The target is a VOC family protein from Streptomyces: MTLLKTYARLWTDDLDRTLPLLEELTGEQPHLRLAFEEIALAAIGDFLVIAGPAEERARYGHASATVVVDDLAALQATLRSAGATITTPETGGPTGRYLYARHVGGAEIEYVEWTPDLVRRIIRP

The starting binder is a nanobody of 121 residues: QVQLVESGGGMVQPGGSLRLSCAASGFTFGDETMSWVRRAPGKGPEWVSTISDGGDWTSYAESVEGRFTISRDNAKNTLYLQMNSLKPEDTALYYCAKFLVVPSLPFPDYWGQGTQVTVSS

The site on the target combines a helix running from Pro116 to Ile122, strands around Leu34 and Glu113, and a loop at Pro94. The binder meets it with all three CDR loops and framework residue Trp47. Numbering is sequential along each chain and follows no antibody scheme. All structures and effects on binding here come from computation, not laboratory measurement.

## Mutant 1: S59D+F99N+F107M

In the starting binder, Ser59 touches target Gly92 and hydrogen-bonds to the Gly93 backbone, Phe99 rests on target Pro94, and Phe107 lies against target Arg33 and Leu34. Changing all three seems to hurt predicted binding. No reliable pose emerges, and the loss cannot be assigned to one mutation.

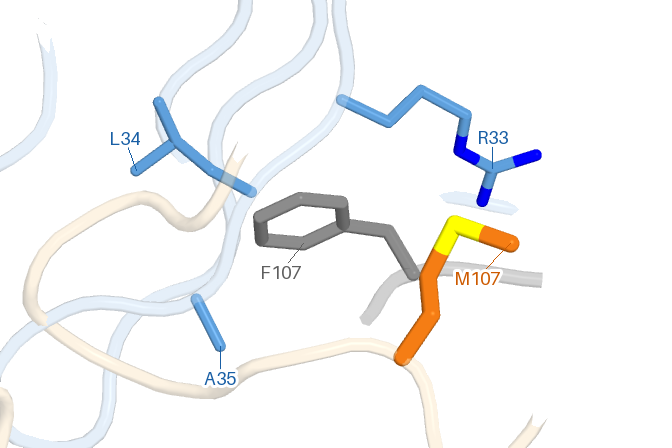
F107M overlaid on the earlier pose, with the old side chain gray, the new one orange, and target Arg33, Leu34 and Ala35 blue. Dashes in these pictures mark polar contacts in a single prediction; the text goes by what most predictions agree on, which may be fewer bonds.

## Mutant 2: T33V

Thr33 in CDR1 hydrogen-bonds to target Thr115 and Asp117. With valine there, the binder is expected to bind less avidly than the start, and its placement becomes uncertain. Valine has nearly the shape of threonine but no hydroxyl, so lost hydrogen bonding is the likely cause.

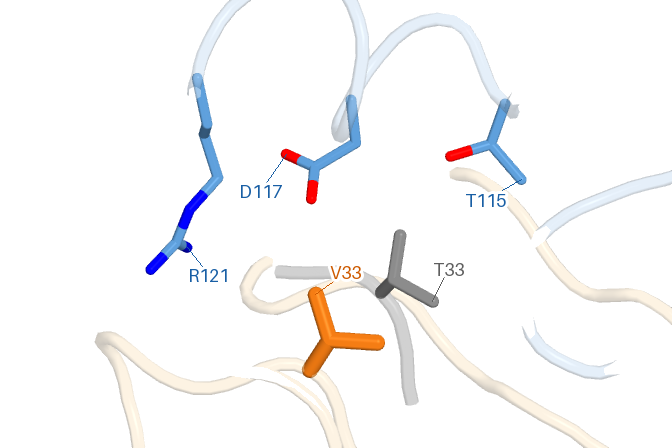
T33V beside target Thr115, Asp117 and Arg121.

## Mutant 3: D31M

Asp31 in CDR1 hydrogen-bonds through its backbone to target Arg121. No effect on affinity is expected from D31M. Methionine keeps that bond, which needs no particular side chain, and binder Val101 gains contact with target His31. The mutation is not kept.

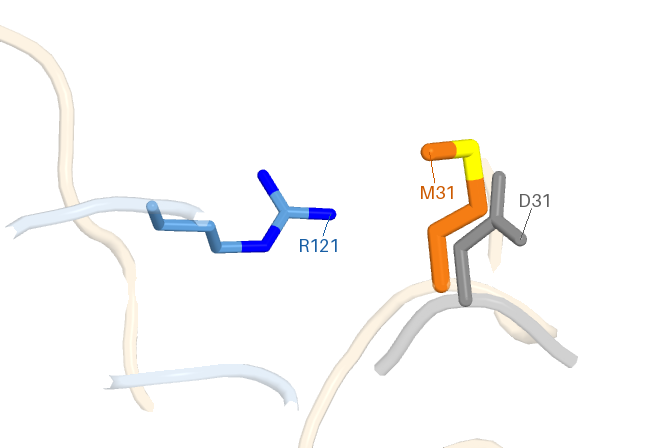
D31M beside target Arg121.

## Mutant 4: F107M

Phe107 in CDR3, which lies against target Arg33 and Leu34, now changes alone. Predicted binding holds, and the start remains the best design so far. Met107 finds no lasting partner and binder Thr33 loses its bond to target Thr115, while binder Pro45 reaches target Ala35. The loss in mutant 1 therefore probably involves S59D or F99N.

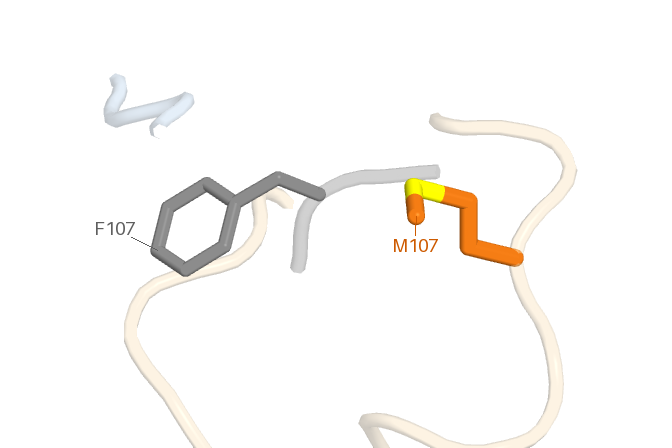
F107M, with the old binder overlaid on the new pose.

## Mutant 5: W57Y+V102R+P103G

Trp57 in CDR2 covers target Gly96, Arg97, Glu113 and Pro116. In CDR3, Val102 has no stable contact and Pro103 touches target Gln29. The combination seems to help predicted binding greatly, and all three mutations are carried forward.

Tyr57 keeps the packing, adds target Thr115, and hydrogen-bonds to the backbones of target Arg97 and Glu113. Arg102 and Gly103 pair their backbones with those of target His31 and Pro30, respectively. Replacing proline frees a backbone NH and may let CDR3 settle along the strand, although the mutations' separate shares are unknown.

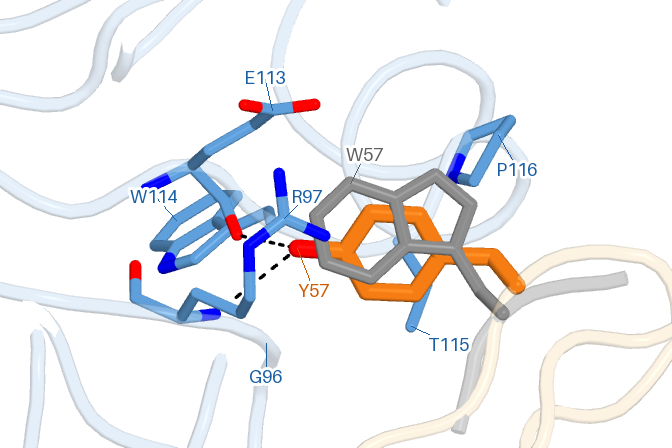
W57Y among target Gly96, Arg97, Glu113, Thr115 and Pro116.

## Mutant 6: L100E

Leu100 in CDR3 only grazes target His31, Leu32 and Arg33. The binder with L100E is predicted to bind far more avidly than the best design so far, so Glu100 stays. It merely brushes target His31. Elsewhere, binder Glu65 gains a salt bridge with target Arg97, and binder Tyr57 leaves target Pro116. These contacts do not readily explain so large a gain.

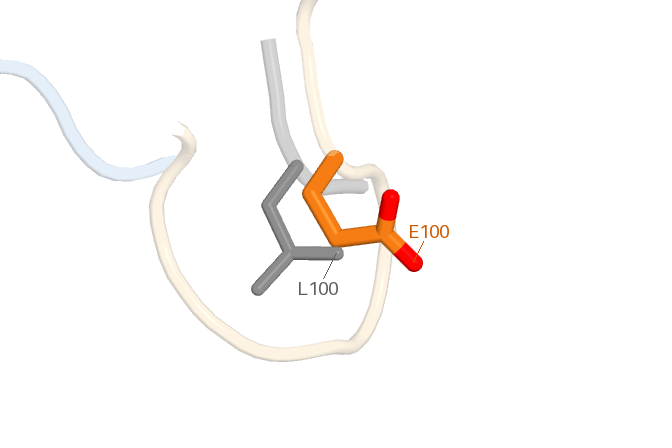
L100E, with no target residue close enough to draw.

## Mutant 7: R102F

Binder Arg102 lies against target His31, pairs with its backbone, and hydrogen-bonds to the backbone of target Ile122. The computed effect of R102F on affinity is strongly detrimental. Phe102 only skims target Pro30, and CDR2 loses bonds to target Glu113 and Asp117. Arginine probably ties strand to helix with a polar reach that phenylalanine lacks.

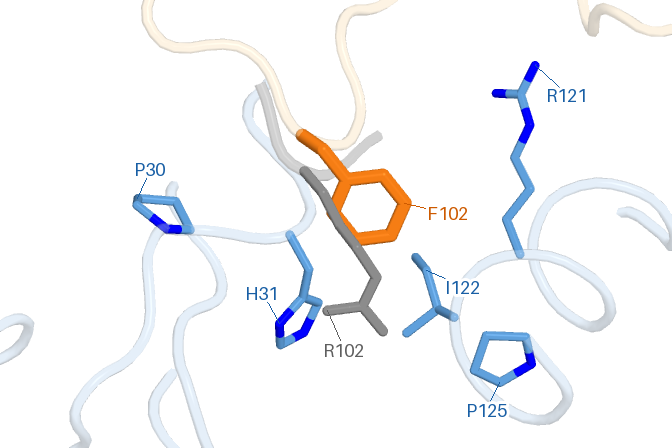
R102F near target Pro30, His31, Arg121 and Ile122.

## Mutant 8: S52F+Y57E+L105Q

In CDR2, Ser52 sits against target Thr115, and Tyr57 spans target Gly96, Arg97, Glu113 and Thr115. Leu105 in CDR3 hardly reaches target Arg33. Modelled binding worsens sharply, leaving no dependable pose. Crowding at position 52 and loss of the ring at 57 are both plausible causes.

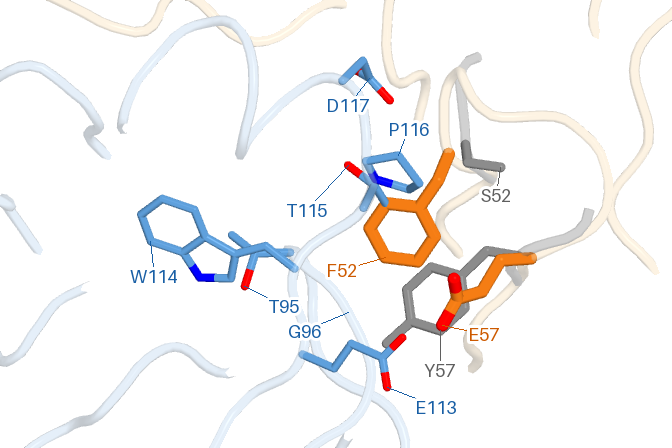
Y57E and S52F overlaid on the earlier pose, near target Gly96, Glu113 and Thr115.

## Mutant 9: T58W

Thr58 in CDR2 makes marginal contact with target Arg97. T58W seems not to matter for predicted binding and is not kept. Trp58 bonds to that arginine through its backbone, suggesting that its ring adds little. Binder Glu65 loses its salt bridge at no apparent cost, which argues against that bridge explaining mutant 6.

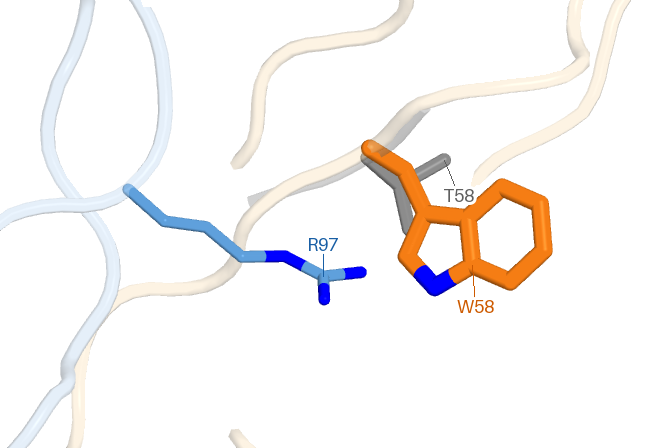
T58W beside target Arg97.

## Mutant 10: S52Y

Binder Ser52, resting on target Thr115, alone becomes tyrosine. This mutant is expected to bind far less avidly than the best design so far. It cannot be placed reliably, probably because a space that suits serine has no room for an aromatic ring.

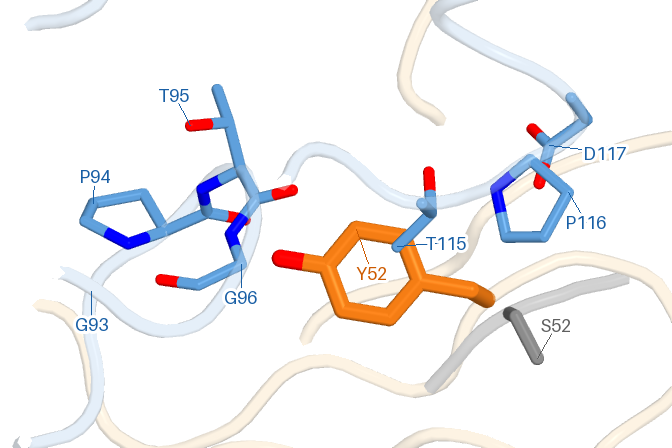
S52Y overlaid on the earlier pose, near target Pro94, Thr115 and Asp117.

## Mutant 11: Y57R+S59K+R102L

All three binder residues hydrogen-bond to the target backbone: Tyr57 at Arg97 and Glu113, Ser59 at Gly93, and Arg102 at His31 and Ile122. The predicted effect on affinity is severely detrimental, and no trustworthy pose results. Two new positive charges near target Arg97 may be repelled, and leucine cannot hydrogen-bond through its side chain, but neither explanation is isolated.

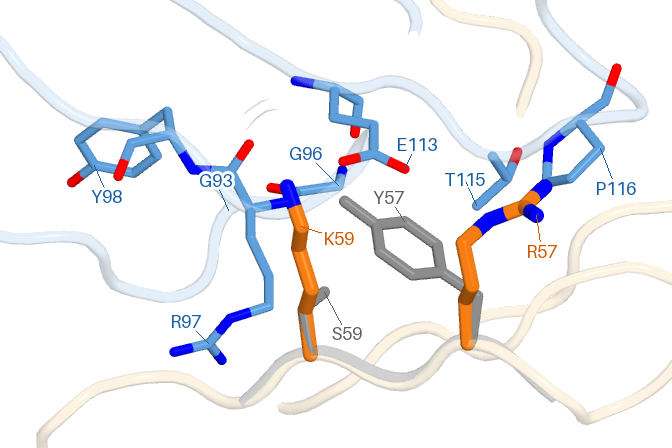
Y57R and S59K overlaid on the earlier pose, near target Gly93, Arg97 and Glu113.

## Mutant 12: S35R+D53L+Y57F

Ser35 in CDR1 lightly touches target Pro94. In CDR2, Asp53 forms a salt bridge with target Arg120, and Tyr57 bonds to the target backbone. Predicted binding falls steeply, with no settled pose. The mutant gives up a charge and the tyrosine hydroxyl while adding bulk at position 35, and any of these could contribute.

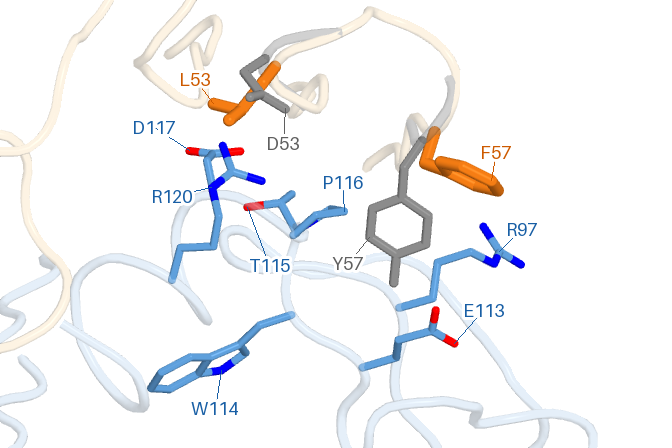
Y57F and D53L overlaid on the earlier pose, near target Arg97, Glu113, Asp117 and Arg120.

## Mutant 13: D31Y+P106Q

Binder Asp31 now only brushes target Asp117 and Arg120, and Pro106 in CDR3 grazes target Arg33. The pair seems to hurt computed binding badly. Both new residues keep those faint contacts, and Tyr31 also skims target Arg121, so the contacts do not explain the loss. Proline may help shape CDR3, but it is never changed alone.

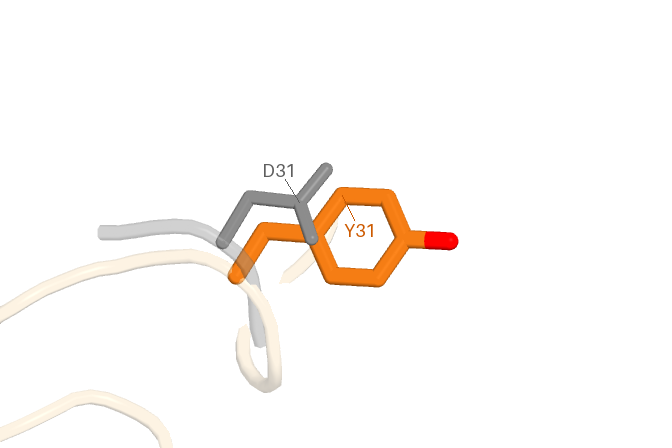
D31Y, with no target residue near enough to show.

## Mutant 14: S52F

Binder Ser52, against target Thr115, now becomes phenylalanine on its own. The prediction is for much less avid binding than in the best design so far, with no credible pose. As with tyrosine, crowding is the likely reason, and this mutation could suffice to explain mutant 8.

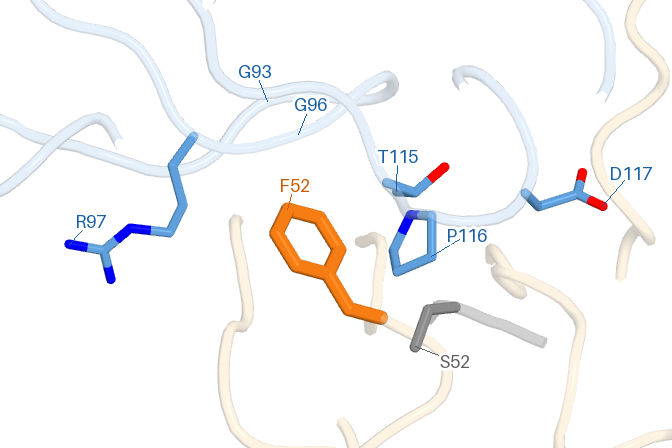
S52F among target Gly96, Thr115, Pro116 and Asp117.

## Mutant 15: D53R+F99L

Binder Asp53 pairs with target Arg120 and bonds through its backbone to target Asp117, despite the neighboring negative charge. Phe99 in CDR3 contacts target Leu32, Leu34, Pro94, Thr95 and Leu118. The expected effect on affinity is strongly detrimental.

Arg53 faces the like charges of target Arg120 and Arg121, and Leu99 keeps only the three leucines. Despite some new contacts elsewhere, binder Thr33 loses two hydrogen bonds and binder Ser52 leaves target Thr115. Repulsion from the helix is plausible, though reduced packing may contribute too.

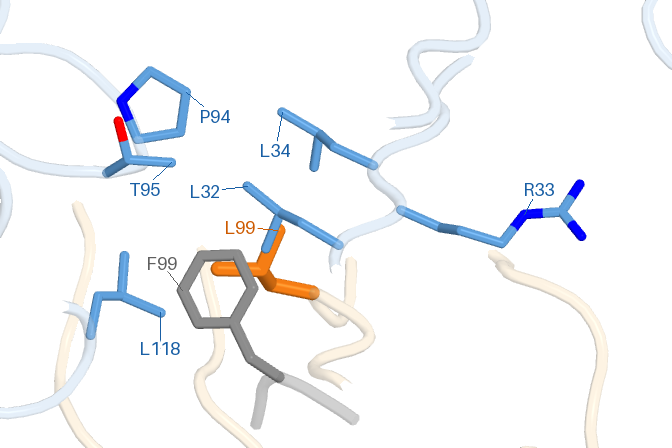
F99L among target Leu32, Leu34, Pro94, Thr95 and Leu118.

## Mutant 16: T33H+S52R

Binder Thr33 and Ser52 both meet target Thr115, and Thr33 also bonds to target Asp117. Computed binding worsens greatly, and the binder's position is unresolved. Both replacements can hydrogen-bond but are larger, suggesting that polarity is not enough without a close fit.

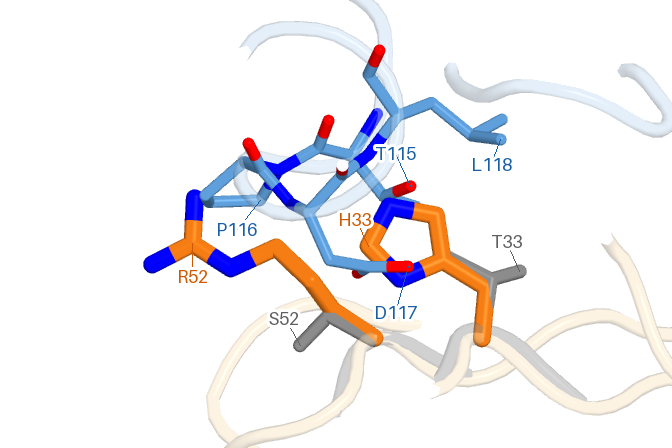
T33H and S52R overlaid on the earlier pose, near target Thr115, Pro116, Asp117 and Leu118.

## Mutant 17: F99Y+L105R

Binder Phe99 sits among the target's three leucines, Pro94 and Thr95, while binder Leu105 just reaches target Arg33. These mutations seem to help predicted binding, and both are carried forward.

Tyr99 hydrogen-bonds to the backbone of target Pro94, rests on target Leu118, and bonds through its own backbone to target Arg121. Arg105 has no persistent contact. Binder Glu32 gains packing against target Arg121, as does binder Pro106 against target Arg33 and Leu34. The new hydroxyl offers a possible explanation, but neither mutation is tested alone.

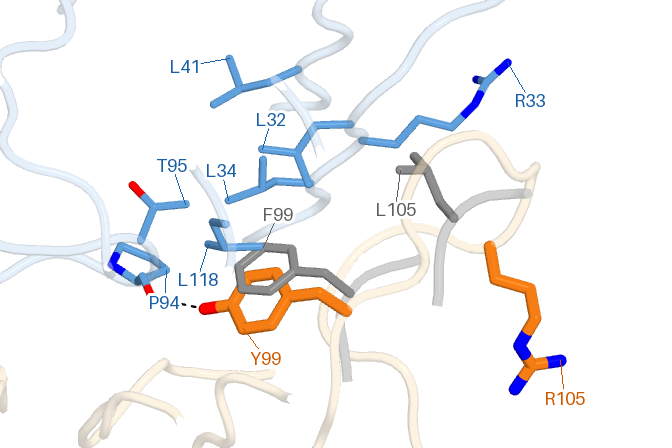
F99Y and L105R with target Arg33, Leu34, Pro94 and Leu118.

## Mutant 18: E32S+D53N+F107R

Binder Glu32 and Asp53 form salt bridges with target Arg121 and Arg120, respectively. Binder Phe107 now pairs its backbone with target Arg33 and Ala35 and lies against target Leu34, Phe36 and Pro94. The modelled effect on affinity is heavily detrimental.

Both salt bridges vanish, although Asn53 still holds target Asp117. Arg107 finds no stable partner, and binder Arg102 releases target His31. Lost charge pairing and lost packing may both matter, since the tolerance of F107M belongs to an earlier interface.

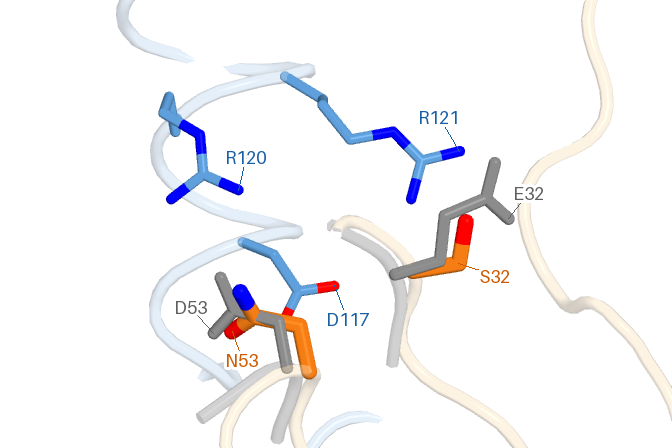
D53N and E32S beside target Asp117, Arg120 and Arg121.

## What the target wants

The best design overall is mutant 17, which carries W57Y+F99Y+L100E+V102R+P103G+L105R and is predicted to bind far better than the start.

Its sequence is: QVQLVESGGGMVQPGGSLRLSCAASGFTFGDETMSWVRRAPGKGPEWVSTISDGGDYTSYAESVEGRFTISRDNAKNTLYLQMNSLKPEDTALYYCAKYEVRGSRPFPDYWGQGTQVTVSS

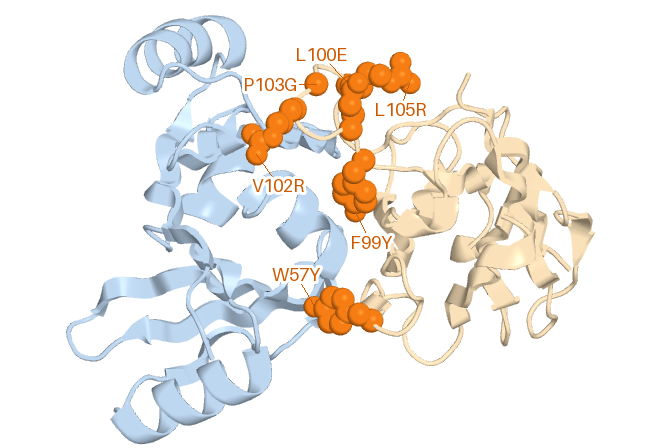
The final complex, with the target pale blue, the binder pale orange, and side chains that differ from the start as orange spheres.

At the target helix, the predictions favor acidic binder residues at 32 and 53, facing Arg121 and Arg120. Beside target Thr115, they favor the binder's small hydroxyl residues, Thr33 and Ser52. Around the target's Pro94 loop, the favored design has tyrosines at 57 and 99 that combine packing with bonds to the target backbone, supported by binder Trp47, Thr50 and Ser59. In CDR3, Arg102 links strand to helix, Pro106 and Phe107 lie along the strand, and glutamate is preferred to leucine at 100 for unclear reasons.

Binder positions 31 and 58 tolerate methionine and tryptophan, respectively, without predicted gain. The clearest things to avoid are aromatic bulk at 52, valine at 33 and phenylalanine at 102. Combined mutations also argue, less directly, against removing the acids at 32 and 53 or placing a charge at 57 or 59.